# Antibody mutations at the interface with a Tetragenococcus adhesin

The target was an adhesin from Tetragenococcus, possibly a single domain of it.

Target sequence: METTEKETDEVDLGVIPYENLDTTADIQAKAQYLGCSIEDTGEEMNFVPEMSATIQNLNLYISGEGNEDYFGDFLEGASEISLQTGGKPINILDGNGEIIINAEDGEITYSI

Starting antibody Fv, numbered sequentially along each chain: VH: QVQLVQSGAEVKKPGSSVKVSCRASGGTSSRYTISWVRQAPGQGLEWMGGIRSFFGTAHYAQKFQGRVTITADASTSTAYMELSSLRSEDTAVYYCARGDYYFDSNHRRIDSGLQYWGQGTLVTVSS VL: AIRMTQSPSSVSASVGDRVTITCRASQSISDKLAWYQQKPGKAPKLLIYSASSLQSGVPSRFSGSGSGTDFTLTISSLQPEDFATYYCQQNSKGLYTFGPGTKVDIK

Predicted complex (target, then binder):
């Protein structure tokens, strides 16, 4: 359901539909849990690490000194979020903008 | 080994709601799904929805979207299924079931199926 | 949505018989298929996951095969305790769908 207030916009939707609103807000919350912001290119959805701790821990993993359980959280996050996007693929990026995980329809299709 | 114990049988009137609980004991895998599956008398198994342990997000079969709510309380190791606007055709045994999953060495997701099942909860909807 | 069918809907068989049950998905599900056994009044029991992996504690007379859209459960030599209803279930794409079931009865 859509409110008639035009100030809803931008990011203020209190009640509504849901099929789009609830999913979008839920995906944003999950991105924040992973320490990422979202860049939606139209064809794909990029999760861009923004917290310095997230970037540092991903860099440790990439260098071979990281925590598999930590990386597993990104695998799980990407897998679950990719079920919510209506078929749009998900990419997790590292701090340099390189793709480290692709997911689509609940499956991991690429990872480092 | 994981055990799932469900709340007892219920008799409900049409239009009301029912909330069934499923308490887990044993095992503590960090990656699992709790599913709710029902079976009307003489009928097959019907998956209603499930909830993954990681984010706690519920997913529902289209048929039940809008009428069913699945939640979990990690502090008590209990999952819940609430079905609203009950009708006589909702008379069924309702099962909770747990399936573990993991990511293999190639980072592919491997589901082990629904390994553990509760004893079932009969919900009878009659006037 | 992925739809599942099973064949046959029922089969009458004798102890010692080889029984084959097939399951078909409306679109490819890779190997994301499980098989369950259910006896009257009891919860289902997992037999096979990932199309062909035998669940712990399940007798080796049960086997599963297939990938993509066509899958088979085989009981190599039917035992008295195997008279039950068998369900396949896909678990691709984060959603689960059960087939309609195949009842295995005493001949």
């Amino acid at each position: 359901m859509e409110t008639t207030e035009k100030e809803t916009d931008e990011v203020d939707l209190g009640v509504i539909p849901y099929e789009n609103l609830d999913t979008t807000a839920d995906i944003q919350a999950k991105a924040q849990y992973l320490g990422c912001s979202i860049e939606d290119t139209g064809e794909e959805m990029n999760f861009v690490p923004e917290m310095s701790a997230t970037i540092q821990n991903l860099n440790l993993y990439i260098s071979g000194e990281g925590n598999e359980d930590y990386f597993g959280d990104f695998l799980e996050g990407a897998s679950e979020i990719s079920l919510q996007t209506g078929g749009k693929p998900i990419n997790i990026l590292d701090g340099n903008g390189e793709i480290i995980i692709n997911a689509e329809d609940g499956e991991i299709t690429y990872s480092i | 080994q994981v055990q799932l114990v469900q709340s007892g049988a219920e008799v409900k009137k049409p239009g009301s709601s029912v909330k069934v609980s499923c308490r887990a004991s044993g095992g503590t895998s960090s990656r699992y799904t709790i599913s709710w599956v029902r079976q009307a008398p003489g009928q097959g198994l019907e998956w209603m929805g499930g909830i993954r342990s990681f984010f706690g997000t519920a997913h529902y079969a289209q048929k039940f979207q809008g009428r069913v709510t699945i939640t979990a309380d990690a502090s008590t190791s209990t999952a819940y299924m609430e079905l609203s606007s009950l009708r006589s055709e909702d008379t069924a045994v309702y099962y909770c079931a747990r399936g573990d999953y993991y990511f293999d060495s190639n980072h592919r997701r491997i589901d082990s199926g629904l390994q553990y099942w509760g004893q079932g909860t009969l919900v009878t909807v009659s006037s | 949505a992925i739809r599942m069918t099973q064949s046959p809907s029922s089969v009458s068989a004798s102890v010692g018989d080889r029984v084959t049950i097939t399951c078909r998905a409306s679109q490819s599900i890779s190997d994301k298929l499980a098989w369950y056994q259910q006896k009257p009044g009891k919860a289902p029991k997992l037999l096979i996951y990932s199309a062909s992996s035998l669940q712990s504690g399940v007798p080796s007379r049960f086997s599963g095969s297939g990938s993509g859209t066509d899958f088979t459960l085989t009981i190599s030599s039917l035992q008295p305790e195997d008279f039950a209803t068998y369900y396949c279930q896909q678990n691709s794409k984060g959603l689960y769908t059960f087939g309609p079931g195949t009842k295995v009865d005493i001949k």

All structures and effects on binding described here were computed rather than measured.

## Heavy-chain R31→L and F103→L

In the starting design, the initial reference, heavy-chain R31 (CDR-H1) formed a salt bridge with target D73 and hydrogen-bonded to the G72 backbone. Heavy-chain F103 (CDR-H3) lay against target L75, E76 and I108. With leucine at both positions, the target was predicted to be engaged far worse than by the reference. No reliable pose emerged. Leucine offers neither a charge nor a broad ring, and either loss could have been responsible.

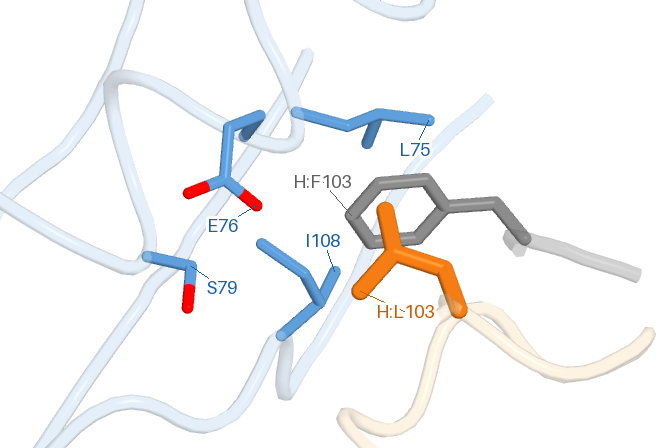
Heavy-chain F103→L near target L75, E76, S79 and I108, with the old side chain gray, the new one orange and target residues blue. Dashes in these pictures mark polar contacts in a single prediction; the text follows the consensus of the predictions, so the two can differ.

## Heavy-chain R52→N and D100→E

Heavy-chain R52 (CDR-H2) paired with target E76, hydrogen-bonded to S79 and rested on E80, whereas heavy-chain D100 made no stable contact. Versus the reference, the variant was predicted to be the stronger binder, and it became the new reference.

Heavy-chain N52 hydrogen-bonded to target E80, while heavy-chain E100 remained unengaged. In a shifted pose, heavy-chain R31 reached target E76, and heavy-chain R109 bonded to target S79 and E80. Shortening residue 52 may have let other arginines serve this acidic helix, although an indirect effect of D100→E could not be excluded.

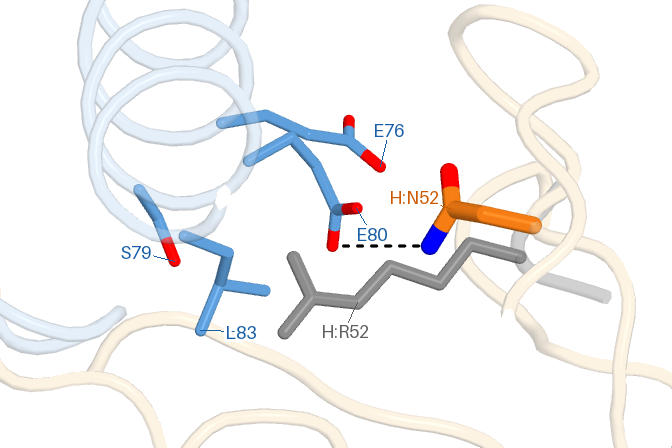
Heavy-chain R52→N near target E76, S79, E80 and L83.

## Heavy-chain F55→Y and R109→G

Heavy-chain F55 (CDR-H2) sat between target helices, against K30, Y33, G77, E80 and I81, and heavy-chain R109 held target S79 and E80. As a result of F55→Y and R109→G, much of the predicted affinity was lost. The complex could not be modelled with confidence. The added hydroxyl may have fitted poorly between the helices, while glycine removed a salt bridge and may have loosened CDR-H3.

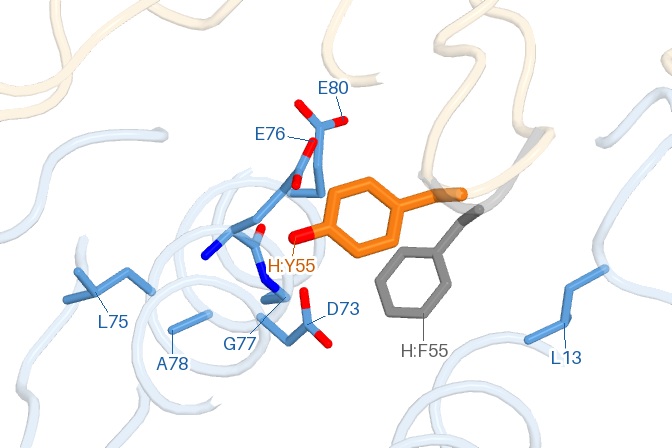
Heavy-chain F55→Y, superposed on the reference pose, near target L13, D73, L75, E76, G77, A78 and E80.

## Heavy-chain F54→L, F55→W and F103→Y

Heavy-chain F54 covered target Y33, D73, E76 and G77, beside heavy-chain F55 in its groove, while heavy-chain F103 covered target L75, E76 and I108. The variant replacing all three was predicted to associate far less readily than the reference.

Heavy-chain L54 retained only target E76, W55 reached target L34 but lost I81, and Y103 lost target I108. The pose shifted, suggesting that the new shapes fitted the nonpolar surfaces less closely.

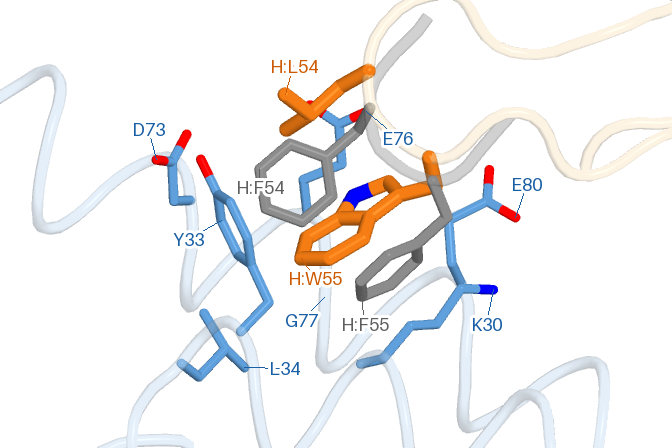
Heavy-chain F54→L and F55→W near target K30, Y33, L34, D73, E76, G77 and E80, with the old binder superposed on the new pose.

## Heavy-chain R31→H and N52→F

Heavy-chain R31 formed salt bridges with target D73 and E76, and heavy-chain N52 hydrogen-bonded to target E80. With R31→H and N52→F in place, modelled engagement was worse than that of the reference.

Heavy-chain F52 lay on target E80 and L83, but H31 offered only a hydrogen bond to target E76, and heavy-chain R109 lost its salt bridge. Histidine, being shorter and mostly neutral, was probably a poor substitute for arginine beside these carboxylates.

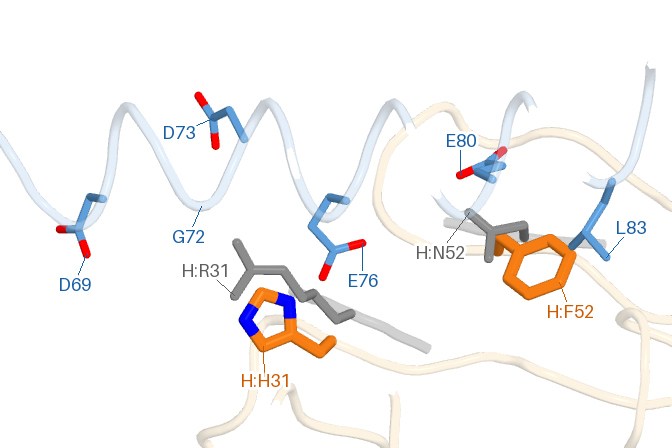
Heavy-chain R31→H and N52→F near target D69, G72, D73, E76, E80 and L83.

## Heavy-chain F54→I and A58→Q, light-chain K32→W

Heavy-chain F54 covered target Y33 and the adjacent acidic helix, heavy-chain A58 grazed target Y18, and light-chain K32 (CDR-L1) paired with target E107. The variant was predicted to bind about as well as the reference, which was retained.

Heavy-chain I54 touched only target E76, Q58 had no lasting contact, and light-chain W32 merely brushed target E107. New hydrogen bonds, from heavy-chain R31 to the target D69 backbone and from heavy-chain T57 to target E80, may have offset these losses.

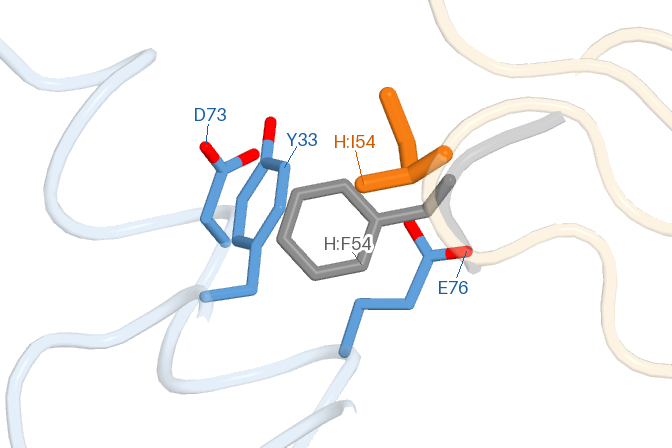
Heavy-chain F54→I near target Y33, D73 and E76, with the old binder superposed on the new pose.

## Heavy-chain N52→S, F54→I and F55→W

In CDR-H2, heavy-chain N52 bonded to target E80, while F54 and F55 flanked target Y33 and G77. These three mutations brought a large loss of predicted affinity.

Heavy-chain S52 and I54 scarcely reached the target. Heavy-chain W55 gained a hydrogen bond to target E76 but again lost I81. The bulky indole perhaps sat less deeply, just as its smaller neighbors gave up their own packing.

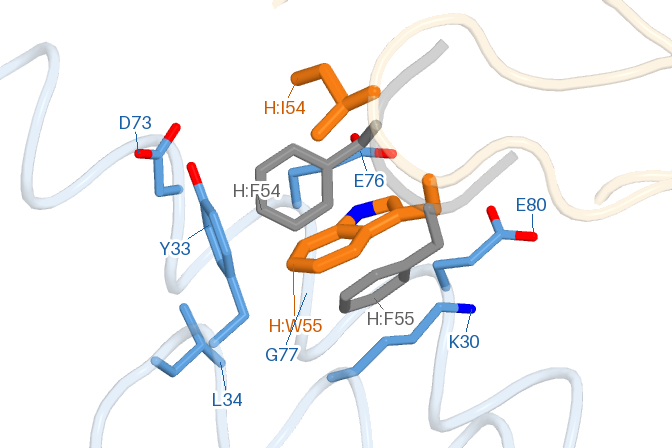
Heavy-chain F54→I and F55→W near target K30, Y33, L34, D73, E76, G77 and E80, with the old binder superposed on the new pose.

## Heavy-chain R31→K, F54→L and G56→S

Heavy-chain R31 bridged target D73 and E76, heavy-chain F54 lay against both, and heavy-chain G56 had no stable partner. The variant was expected to associate less readily than the reference.

Heavy-chain K31 kept the salt bridge to target D73 but not to E76, L54 preserved most of the old packing, and S56 stayed unengaged. Heavy-chain F55 slipped off target E80 and I81. Lysine's compact amine may have spanned the acids less well than arginine's broad guanidinium.

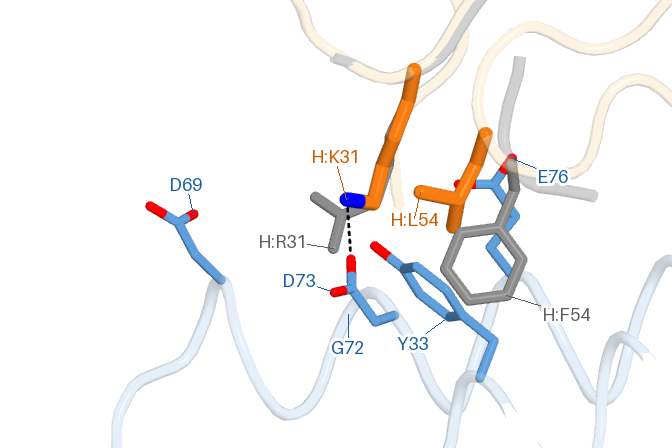
Heavy-chain R31→K and F54→L near target Y33, D69, G72, D73 and E76, with the old binder superposed on the new pose.

## Heavy-chain F54→I and F103→L

Heavy-chain F54 and F103 flanked target E76, one toward Y33 and the other toward L75 and I108. With both mutations in place, predicted engagement was far worse than that of the reference. No dependable pose was found. Because F54→I had been tolerated in one earlier combination, suspicion fell mainly on F103→L, whose smaller side chain may not have covered the hydrophobic patch.

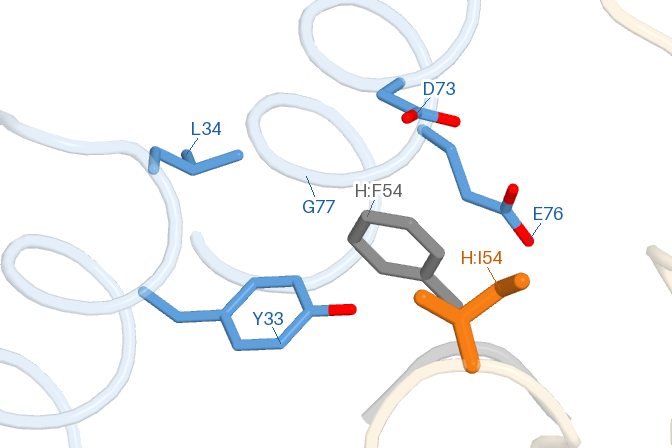
Heavy-chain F54→I, superposed on the reference pose, near target Y33, L34, D73, E76 and G77.

## Heavy-chain F54→W and Y101→F

Heavy-chain F54 contacted target Y33, D73, E76 and G77, and heavy-chain Y101 (CDR-H3) both rested on and hydrogen-bonded to target E76. Versus the reference, the variant was modelled as the stronger binder, and it was carried forward.

Heavy-chain W54 kept all those partners except target G77, and F101 still rested on target E76. That glutamate now accepted a hydrogen bond from heavy-chain N52, while heavy-chain R31 reached the target D69 backbone. The tyrosine hydroxyl thus appeared dispensable, though neither mutation could be credited alone.

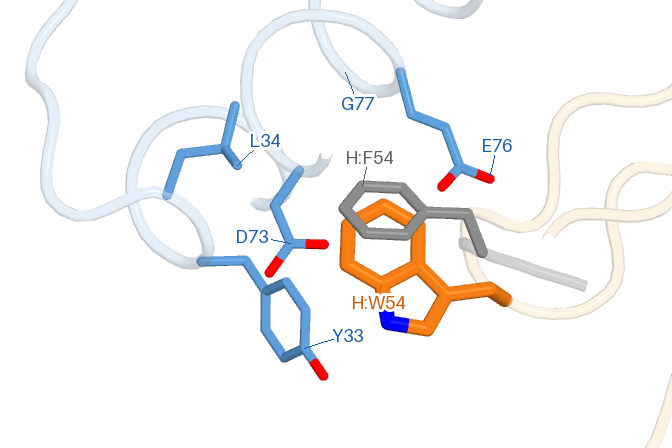
Heavy-chain F54→W near target Y33, L34, D73, E76 and G77.

## Heavy-chain N52→F and W54→F, light-chain N91→R

Heavy-chain N52 bonded to target E76 and E80, heavy-chain W54 lay on target Y33, D73 and E76, and light-chain N91 (CDR-L3) made no stable contact. As a result of the three mutations, predicted affinity was gained, and this design became the reference.

Heavy-chain F52 covered target E80 and L83, and the restored F54 added target L34 and G77. Light-chain R91 found no steady partner, and heavy-chain R109 lost its bonds to target S79 and E80. Broader nonpolar packing may have outweighed the lost polar contacts. N52→F had fared worse alongside R31→H, suggesting that the histidine, or the different background, accounted for that earlier decline.

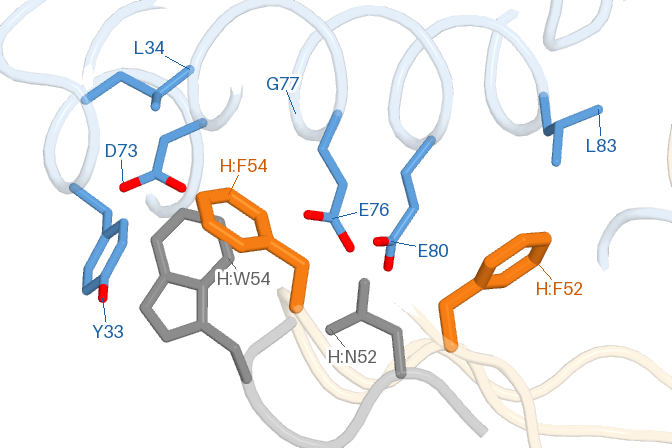
Heavy-chain N52→F and W54→F near target Y33, L34, D73, E76, G77, E80 and L83.

## Heavy-chain R31→Y and F55→P, light-chain L95→P

Heavy-chain R31 engaged target D69, G72, D73 and E76, heavy-chain F55 filled the groove between the helices, and light-chain L95 touched target I16. The variant was predicted to associate far less readily than the reference.

The antibody adopted a different pose, with heavy-chain Y31 on target E80, P55 only skimming target T23 and D26, and light-chain P95 unengaged. Removing both the charge and the ring probably left too little to hold the original orientation.

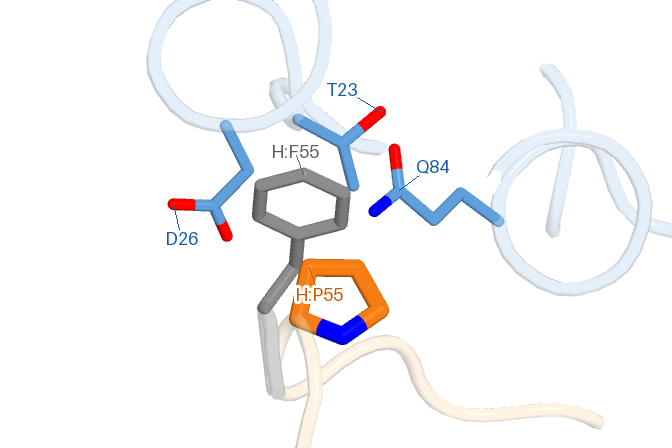
Heavy-chain F55→P near target T23, D26 and Q84, with the old binder superposed on the new pose.

## Heavy-chain F54→M and H59→N, light-chain K93→Y

Heavy-chain F54 spanned both target helices, heavy-chain H59 touched target I16, and light-chain K93 formed a salt bridge with target D105. With these mutations in place, computed engagement fell far below that of the reference.

Heavy-chain M54 lost target L34 and G77, N59 bonded to target Y18, and light-chain Y93 lay on target I16 and D105 without a salt bridge. The shift also pulled heavy-chain F52 off target E80 and L83. The new contacts apparently could not replace the aromatic packing and charge pairing.

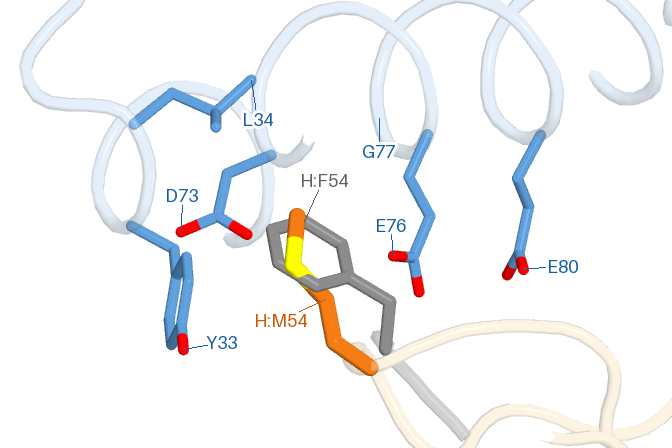
Heavy-chain F54→M near target Y33, L34, D73, E76, G77 and E80.

## Heavy-chain S29→T, R31→H and R109→Y

Heavy-chain S29 had no stable contact, R31 paired with target D73 and E76, and R109 by now only brushed target S79, G106 and E107. Versus the reference, the variant was predicted to be a much weaker binder. Its pose was unresolved. Losing the salt bridges of heavy-chain R31 was a plausible cause, although R109 may also have supplied useful charge near the acidic target.

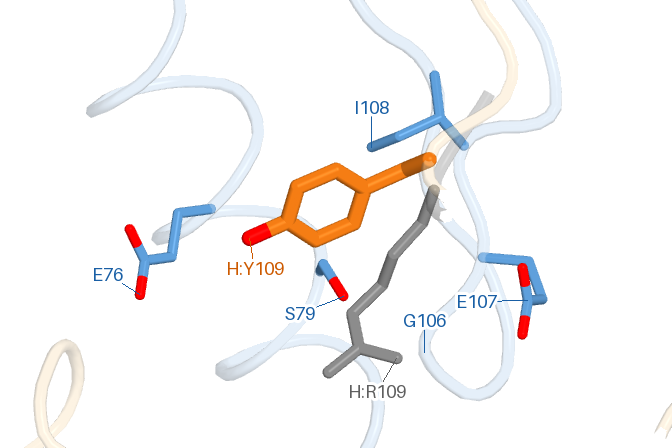
Heavy-chain R109→Y, superposed on the reference pose, near target E76, S79, G106, E107 and I108.

## Heavy-chain R31→H, F55→K and F101→R

Heavy-chain R31 held target D73 and E76, F55 lay among target K30, Y33, L34, G77, E80 and I81, and F101 rested on target E76. The three mutations caused a large drop in predicted affinity, and no credible pose remained. Despite the target's acidity, the new positive charges did not compensate, perhaps because heavy-chain K55 would have entered a largely nonpolar groove beside target K30.

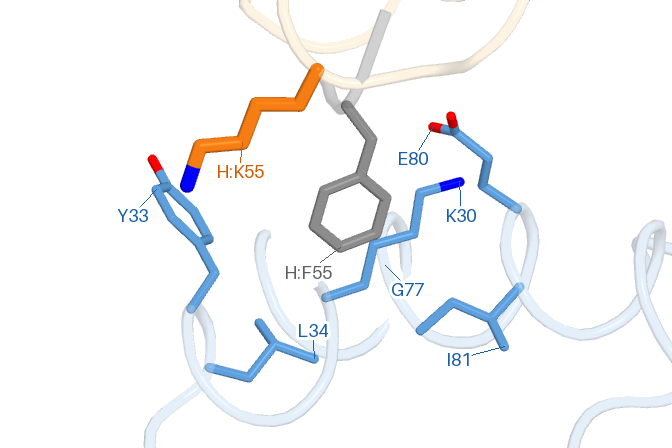
Heavy-chain F55→K, superposed on the reference pose, near target K30, Y33, L34, G77, E80 and I81.

## Heavy-chain H59→A and light-chain L95→V

Heavy-chain H59 and light-chain L95 both lay against I16, in a target loop. The variant was predicted to associate about as readily as the reference, which was kept. Heavy-chain A59 made no lasting contact and light-chain V95 only grazed target V15, suggesting that packing on this loop contributed little.

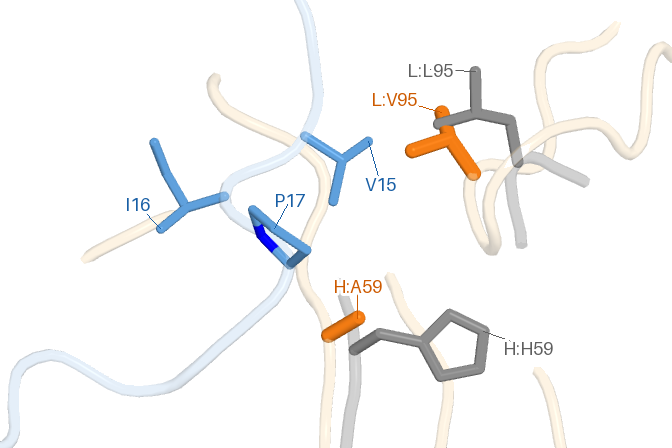
Heavy-chain H59→A and light-chain L95→V near target V15, I16 and P17.

## What the predictions favored

The best design carried heavy-chain R52→F, D100→E and Y101→F and light-chain N91→R. It had a confidently modelled interface and was predicted to bind far better than the starting antibody.

Final sequence: VH: QVQLVQSGAEVKKPGSSVKVSCRASGGTSSRYTISWVRQAPGQGLEWMGGIFSFFGTAHYAQKFQGRVTITADASTSTAYMELSSLRSEDTAVYYCARGEFYFDSNHRRIDSGLQYWGQGTLVTVSS VL: AIRMTQSPSSVSASVGDRVTITCRASQSISDKLAWYQQKPGKAPKLLIYSASSLQSGVPSRFSGSGSGTDFTLTISSLQPEDFATYYCQQRSKGLYTFGPGTKVDIK

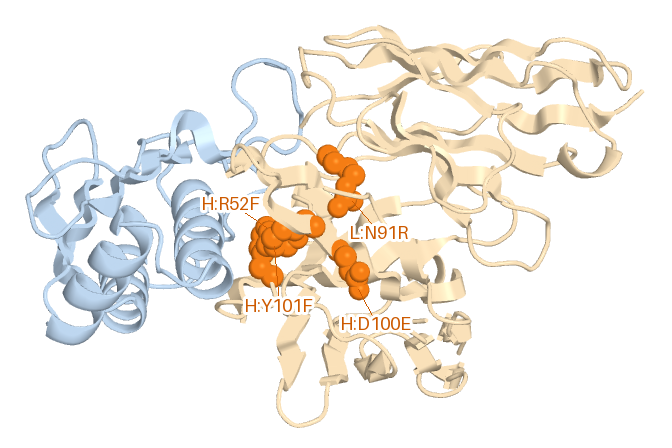
The final complex, with the target pale blue, the binder pale orange and side chains differing from the start as orange spheres.

The predictions favored aromatic packing around the target's acidic helix, with an arginine placed against its carboxylates. Every design that replaced heavy-chain R31 (at target D73 and E76), F55 (between the helices) or F103 (on target L75 and I108) fared worse, even with similar side chains. Mutations always came in combination, however, so these preferences remained inferences.

Heavy-chain position 54 accepted phenylalanine or tryptophan, while aliphatic residues at best broke even. Phenylalanine suited heavy-chain position 52, over target E80 and L83, when R31 was retained, and position 101 needed no hydroxyl. Heavy-chain T57 and H107 also contacted the target but were never varied. Packing on target I16 appeared dispensable, as did the light-chain K32 salt bridge in one combination.

Overall, the predictions favored keeping heavy-chain R31 and the phenylalanines at 52, 54, 55, 101 and 103. They argued against removing heavy-chain R109, changing the size or polarity of the rings at 55 and 103, or trading aromatic packing for positive charge simply because the target is acidic.